The target is a bacterial DUF4258 domain-containing protein.

Target sequence: MFFGSLQVLSLFQSCEWYILLKDVMASVENGKVVEYYPEYPKGPCVLVLQKNREGNPIHVVWGIPKNAFSPAVLVTAYKPDPLIWSDDFMERRK

Starting nanobody (VHH), numbered sequentially along the chain: QVQLVESGGGSVQPGESLRLSCQASGRIDNFAIMAWYRQAPGKQRELVARIIARTYIEYGDSAWGRFTISRDNTRNTVYLQMTSLNVEDTAVYYCNGGRLSFSAPPTFKDYWGRGTQVTVSS

Predicted complex (target, then binder):
């Protein structure tokens, strides 16, 4: 029951961090490009490894604009799963 | 600002090979796209090859399996290995790159080198 997890989240919230839009925006130029998704339903996008101010890793998916004058689209952002991703979060585990 | 500088161009005979290099003045691992374009006199600039992210590669029709693009993020360099060159490959070859740049909203900023001449003649 995830309402019982409120107590667990309260305990882990002393060590927990959240993805903030400001951290995503501030780190975009310092990110590392990881993967390309040409067949994404809303258009092609790239996965970028970024970090918040404390150095915590964030995977961010950016939509590639159709032309140079269109803005990039923030599609999603998430905490990379260390069971799925290598220690540096740049490669999927096999 | 990142500057892209091409090298390795020159004059060769048909059937020979050349390797073009594009040296960036800064890191390229934040570039989503690195590419080579070319422009022959009187023609429009055309895509030769692009590499998207680390490993996704698209070749233009003109490359016909003769050219290979690669990127070395540790050396901030992009290469174009050209083999079996012919006279139709004579052009100025341009390095191109695109990366996310902070702005409101963020955009893909486009960078171009000055070009390097490749001339194929007998």
């Amino acid at each position: 029951m995830f309402f019982g997890s409120l107590q667990v989240l309260s305990l882990f919230q002393s060590c927990e961090w959240y993805i903030l839009l400001k951290d995503v925006m501030a780190s975009v130029e310092n990110g590392k490009v990881v993967e390309y998704y040409p067949e994404y339903p809303k258009g092609p996008c790239v996965l970028v490894l970024q970090k918040n101010r404390e150095g915590n890793p964030i995977h961010v998916v950016w939509g590639i604009p159709k032309n140079a004058f269109s803005p990039a689209v923030l599609v999603t952002a998430y905490k990379p799963d260390p069971l799925i991703w290598s220690d540096d979060f740049m490669e999927r585990r096999k | 600002q990142v500057q892209l500088v091409e090298s390795g161009g020159g004059s060769v005979q048909p059937g020979e090979s050349l390797r073009l290099s594009c040296q960036a003045s800064g890191r390229i691992d934040n570039f989503a796209i690195m590419a080579w374009y070319r422009q022959a006199p009187g023609k429009q600039r055309e895509l030769v090859a692009r590499i998207i992210a680390r490993t996704y590669i698209e070749y233009g029709d003109s490359a016909w399996g003769r050219f290979t693009i690669s990127r070395d993020n540790t050396r901030n360099t992009v290469y174009l290995q050209m083999t079996s060159l012919n006279v139709e490959d004579t052009a100025v070859y341009y390095c191109n790159g695109g990366r996310l740049s902070f702005s409101a909203p963020p955009t893909f900023k486009d960078y171009w080198g000055r070009g390097t001449q490749v001339t194929v003649s007998s």

All structures and rankings here come from prediction, and no affinity was measured.

## Variant 1: A53N

A53N, in the binder's CDR2, ranked far lower than the starting sequence, which remained the working design. The alanine had rested against target E35 and Y36, and with asparagine the complex could not be modelled with confidence. The spot may have too little room for a larger, polar side chain.

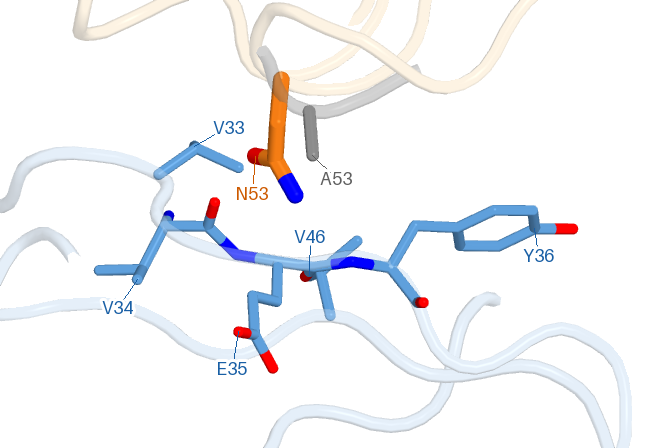
A53N overlaid on the earlier pose, with the old side chain in gray, the new one in orange and target residues, including E35 and Y36, in blue. Dashes in these pictures mark polar contacts in a single prediction; the text follows the consensus of the predictions, so the two can differ.

## Variant 2: D29E and R54H

Pairing D29E in CDR1 with R54H in CDR2 sent computed binding sharply down. Binder D29 had touched target K32 and shared a backbone hydrogen bond with V33. Binder R54 had hydrogen-bonded to the target backbone at V34 and M90, leaned on M90 and formed a salt bridge with E91. No reliable pose remained. Histidine is shorter than arginine and mostly neutral, but either mutation could be responsible.

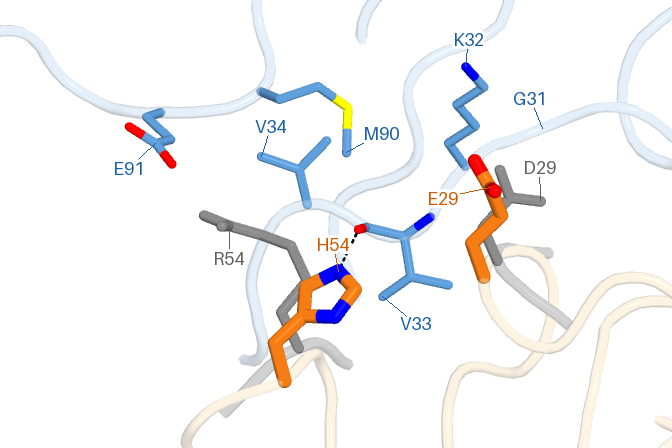
D29E and R54H with target K32, V33, V34, M90 and E91.

## Variant 3: R54N

R54N was computed to be unfavorable. Asparagine found a hydrogen bond to the backbone of target V33 but gave up arginine's links to V34, M90 and E91. A short, neutral amide probably cannot replace that combination of reach and positive charge.

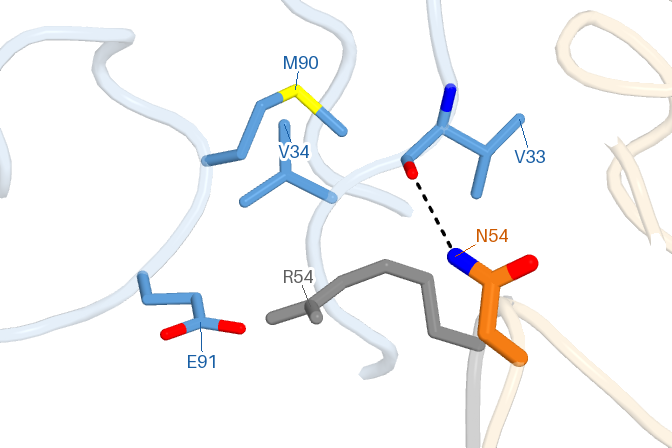
R54N with target V33, V34, M90 and E91.

## Variant 4: A53N and F102Y

The variant combining A53N with the CDR3 mutation F102Y ranked much lower. Binder F102 had lain against target M25 and E29, with its backbone hydrogen-bonded to E29. The new complex was too uncertain to interpret, as it had been with A53N alone, so this says little about tyrosine at 102.

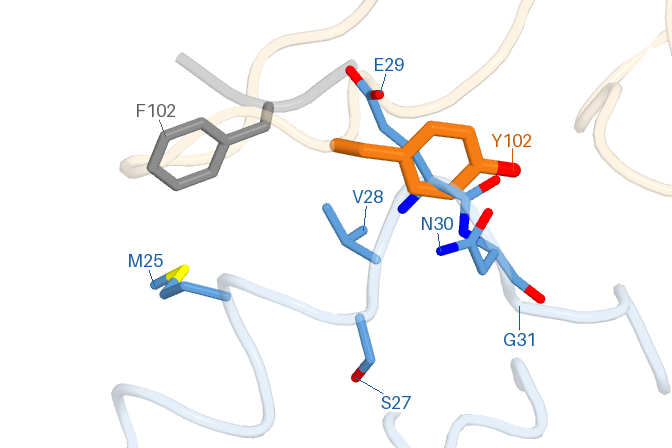
F102Y overlaid on the earlier pose, near target M25, V28 and E29.

## Variant 5: F31D

Computed binding fell steeply with F31D in CDR1. The phenylalanine had only grazed target V33, so direct contacts do not explain why the model lost a dependable pose. The ring may support the binder's own loop in a way that a small, charged residue cannot.

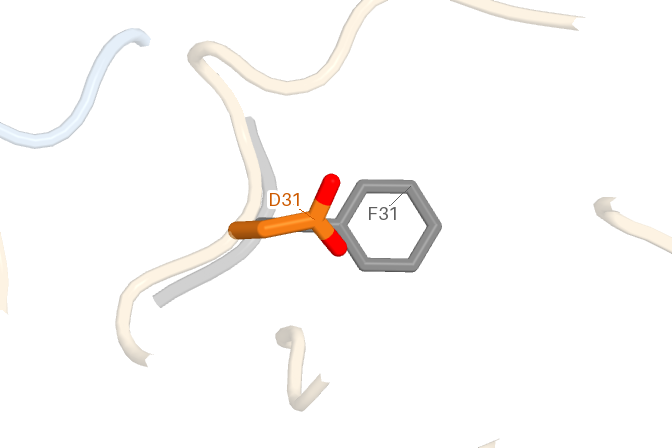
F31D, with no target residue close enough to draw.

## Variant 6: D29T

D29T was computed to be strongly unfavorable. Aspartate had sat against target K32 while its backbone paired with V33, and threonine left the binder without a convincing placement. Threonine has the same backbone groups, so the loss may reflect aspartate's charge or its influence on the shape of CDR1.

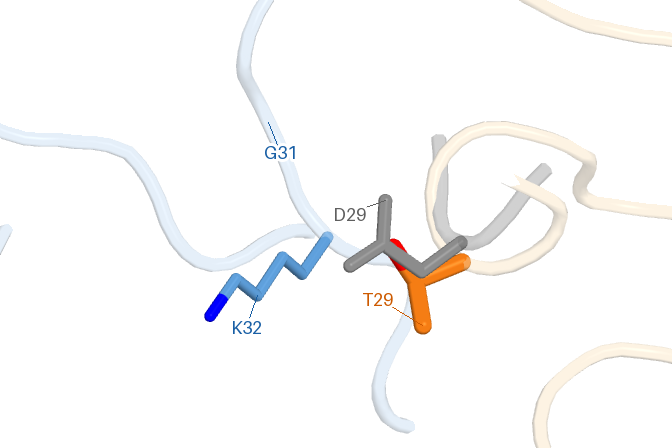
D29T beside target G31 and K32.

## Variant 7: F31L

F31L ranked far below the working design. Leucine kept the position hydrophobic, yet it gave no trustworthy pose either. Since phenylalanine hardly met target V33, both replacements point to a possible structural role for the aromatic ring within the binder.

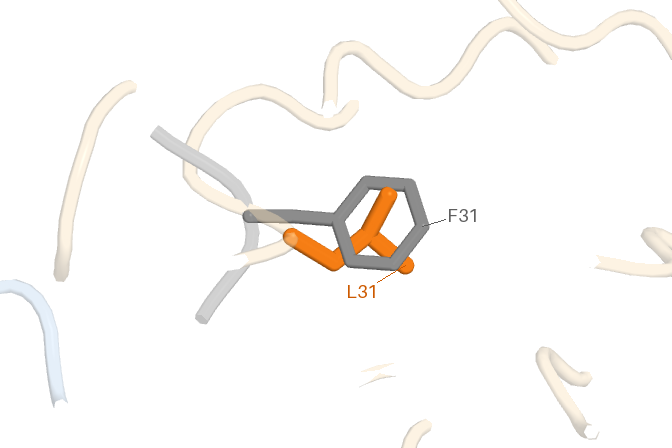
F31L overlaid on the earlier pose, with no target residue near enough to show.

## Variant 8: Y56V

With Y56V in CDR2, computed binding dropped a long way. Tyrosine had covered target Y36 and P38, whose rings offer good surfaces for an aromatic partner. Valine is probably too short to span them, and the binder's position became uncertain.

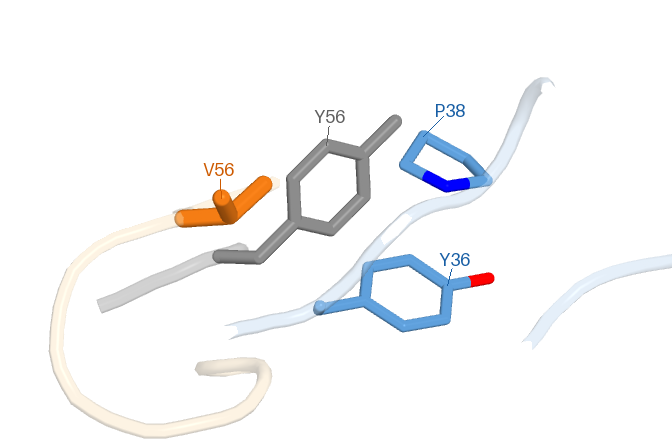
Y56V beside target Y36 and P38.

## Variant 9: R27L

The CDR1 mutation R27L ranked lower. Arginine had donated hydrogen bonds to the backbone of target N30 and G31, whereas leucine made no lasting contact. This target loop seems to suit a long hydrogen-bond donor, and leucine's side chain has no donor to offer.

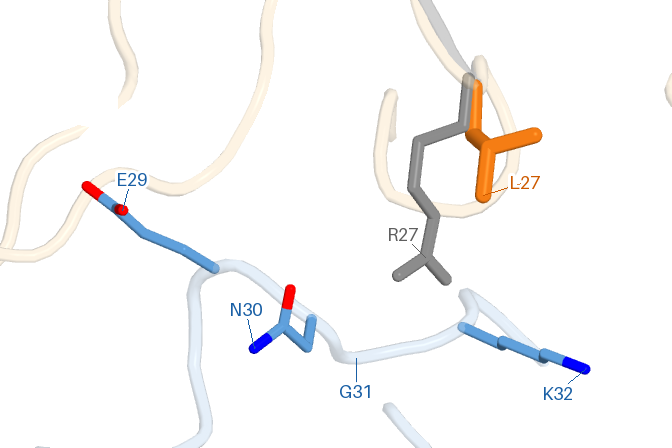
R27L near target E29, N30, G31 and K32.

## Variant 10: A53L and P106K

Together, A53L and the CDR3 mutation P106K were computed to be highly unfavorable. Binder P106 had nestled against target M25 and W62 and made a backbone hydrogen bond with A72. No clear binding mode survived. Leucine may crowd target E35 and Y36, and lysine brings charge to a hydrophobic patch, but the effects cannot be separated.

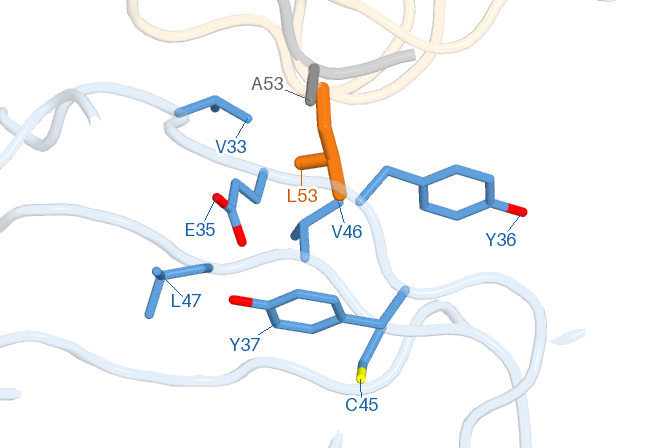
A53L overlaid on the earlier pose, near target E35, Y36 and V46.

## Variant 11: F108Y

Computed binding went down with F108Y in CDR3. Phenylalanine had contacted target I64 and P65, while tyrosine kept only P65. The added hydroxyl may fit poorly on this nonpolar surface, nudging the ring away from I64.

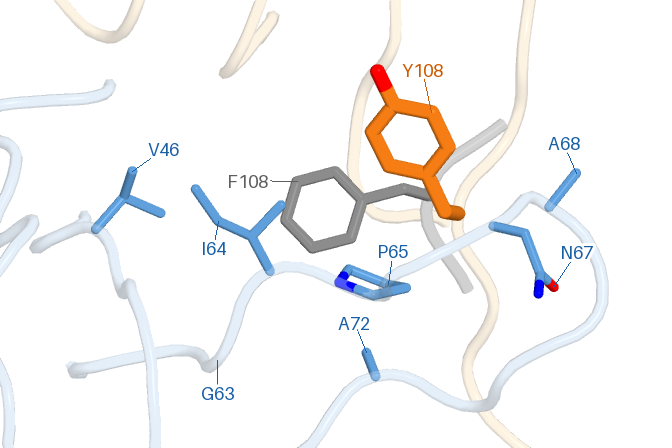
F108Y with target V46, G63, I64, P65 and A72.

## Variant 12: Y56V and F108R

Y56V plus F108R ranked far lower. The pair removed the aromatic rings facing target Y36 and P38 in one place and I64 and P65 in another, and no credible complex emerged. Y56V had been very damaging alone, so arginine's own effect is unknown.

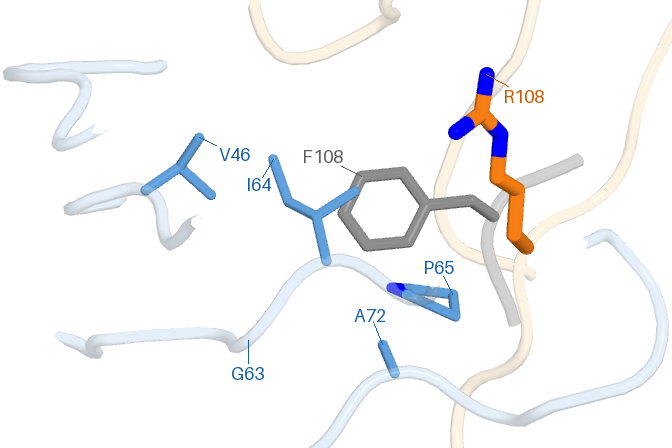
F108R with target V46, G63, I64, P65 and A72.

## Variant 13: I52T

I52T in CDR2 brought a large fall in computed binding. Isoleucine had pressed against target Y36, and the threonine variant could not be placed reliably. A smaller, more polar side chain plausibly covers that aromatic ring less well.

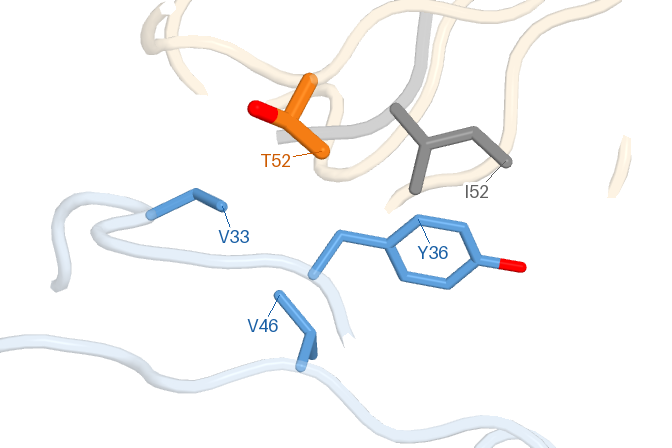
I52T near target V33, Y36 and V46.

## Variant 14: N30I and A32L

The CDR1 pair N30I and A32L was computed to be unfavorable. Binder position 30 traded a hydrogen bond to the backbone of target E29 for contact with the target's own N30. Leucine at 32 kept alanine's contact with target V46 and added I64.

Elsewhere, binder R99 gained a hydrogen bond to the E29 backbone, but those from binder R27 to target G31 and binder F102 to target E29 disappeared. The extra packing apparently did not make up for the disturbed hydrogen bonds, though neither mutation was tested alone.

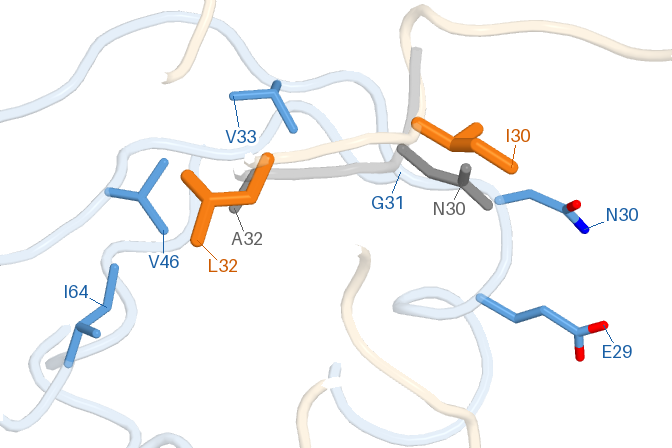
N30I and A32L with target E29, N30, G31, V46 and I64.

## Variant 15: F108W

F108W ranked higher and became the working design. Tryptophan retained the contacts with target I64 and P65, extended to V46, G63 and A72, and hydrogen-bonded to the G63 backbone. Binder L100 meanwhile lost touch with target V28.

The comparison with tyrosine is useful. Both residues add a polar group, but tryptophan also offers a broader ring system and carries its donor on the side. That shape probably fills the site while pointing the NH at a backbone carbonyl.

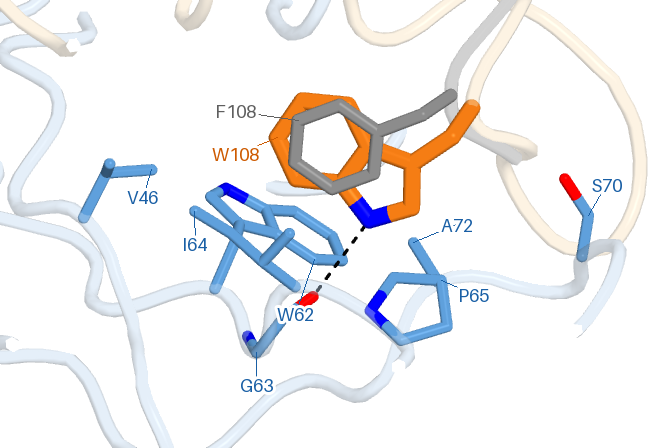
F108W with target V46, G63, I64, P65 and A72.

## Variant 16: S101T

Adding S101T in CDR3 left computed binding essentially unchanged, and it was not kept. Serine had hydrogen-bonded to target E29, whereas threonine only brushed V28 and E29. Binder P105 also lost its contact with target P71, suggesting that neither interaction contributed much.

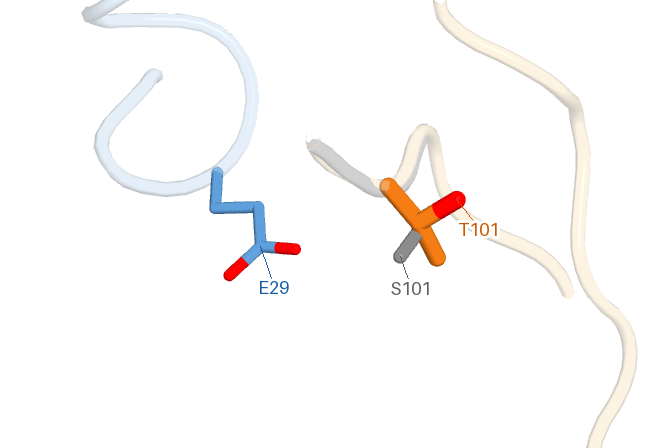
S101T beside target E29.

## Variant 17: G98M and P105V

Computed binding went up with G98M and P105V in CDR3, and both joined F108W in the working design. Glycine had made no consistent contact, while methionine reached target I64, P65 and F69. Valine sat against target P71, as proline had.

The rest of the loop adjusted too. Binder L100 regained target V28, P106 settled against target A72, and T107 hydrogen-bonded to target S70, while target E29 lost its hydrogen bond from S101 and its packing with F102. A flexible methionine covering hydrophobic surface is a plausible explanation, but the gain can only be assigned to the pair.

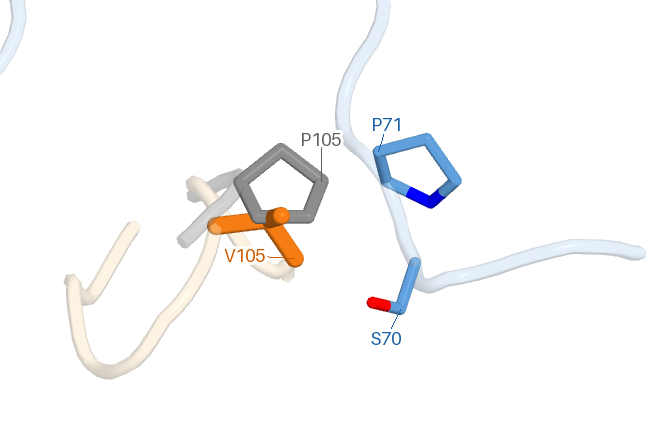
P105V beside target S70 and P71.

## Variant 18: P106Y

P106Y ranked lower and was dropped. Tyrosine kept the backbone hydrogen bond with target A72 and the contact with M25, adding contact with V28 and a hydrogen bond to the M25 backbone. However, it gave up proline's packing against W62 and A72.

Binder F102, V105 and T107 also lost their respective interactions with target M25, P71 and S70, although S101 regained its bond to target E29 and W108 reached target W62. Compact, rigid proline may hold CDR3 in a shape that serves its neighbors.

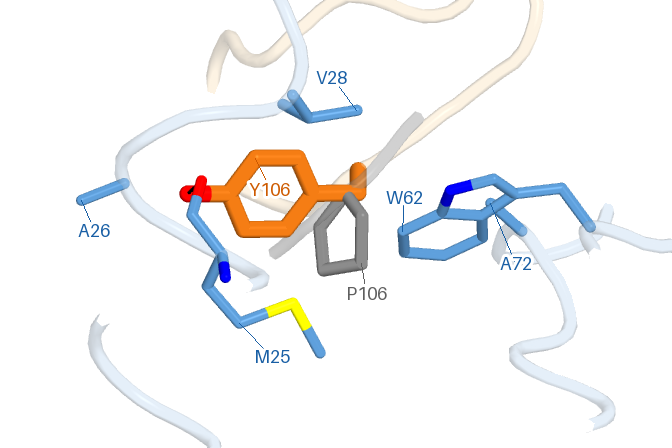
P106Y with target M25, V28, W62 and A72.

## The final design

The best design was variant 17, carrying G98M, P105V and F108W. It ranked far higher than the start, and its interface was predicted with confidence.

Final sequence: QVQLVESGGGSVQPGESLRLSCQASGRIDNFAIMAWYRQAPGKQRELVARIIARTYIEYGDSAWGRFTISRDNTRNTVYLQMTSLNVEDTAVYYCNGMRLSFSAVPTWKDYWGRGTQVTVSS

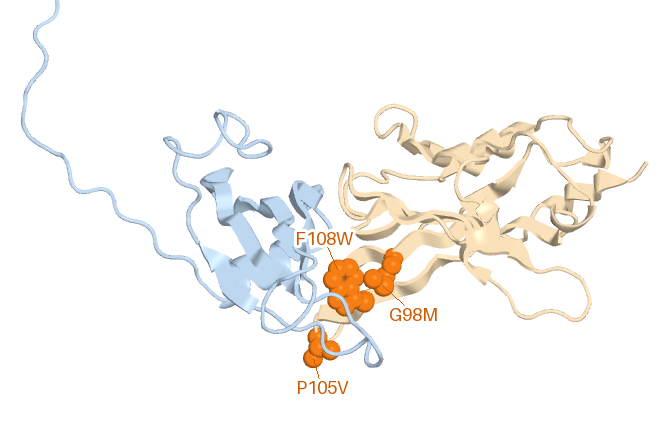
The final complex, with the target in pale blue, the binder in pale orange and the side chains from G98M, P105V and F108W as orange spheres.

## What this target wants from a binder

The predictions favor a CDR3 that covers the hydrophobic surface around target V46, I64, P65 and F69. Tryptophan suited binder position 108 best, combining broad packing with a hydrogen bond to the target backbone, and M98 with V105 helped as a pair. Proline was preferred to tyrosine at 106, where it joins binder L100 and F102 over target M25, V28 and W62.

In CDR2, they favor hydrophobic I52, small A53 and aromatic Y56 around target Y36, with long, positive R54 reaching target E91. In CDR1, they favor keeping R27 as a donor to the target backbone, along with D29 and F31.

The changes to avoid, by these predictions, are enlarging binder position 53, shrinking 52 or 56, and replacing the arginines at 27 and 54 with shorter, neutral residues. Sparse contact is also a poor reason to treat a position as free, since F31 scarcely met the target and tolerated neither replacement.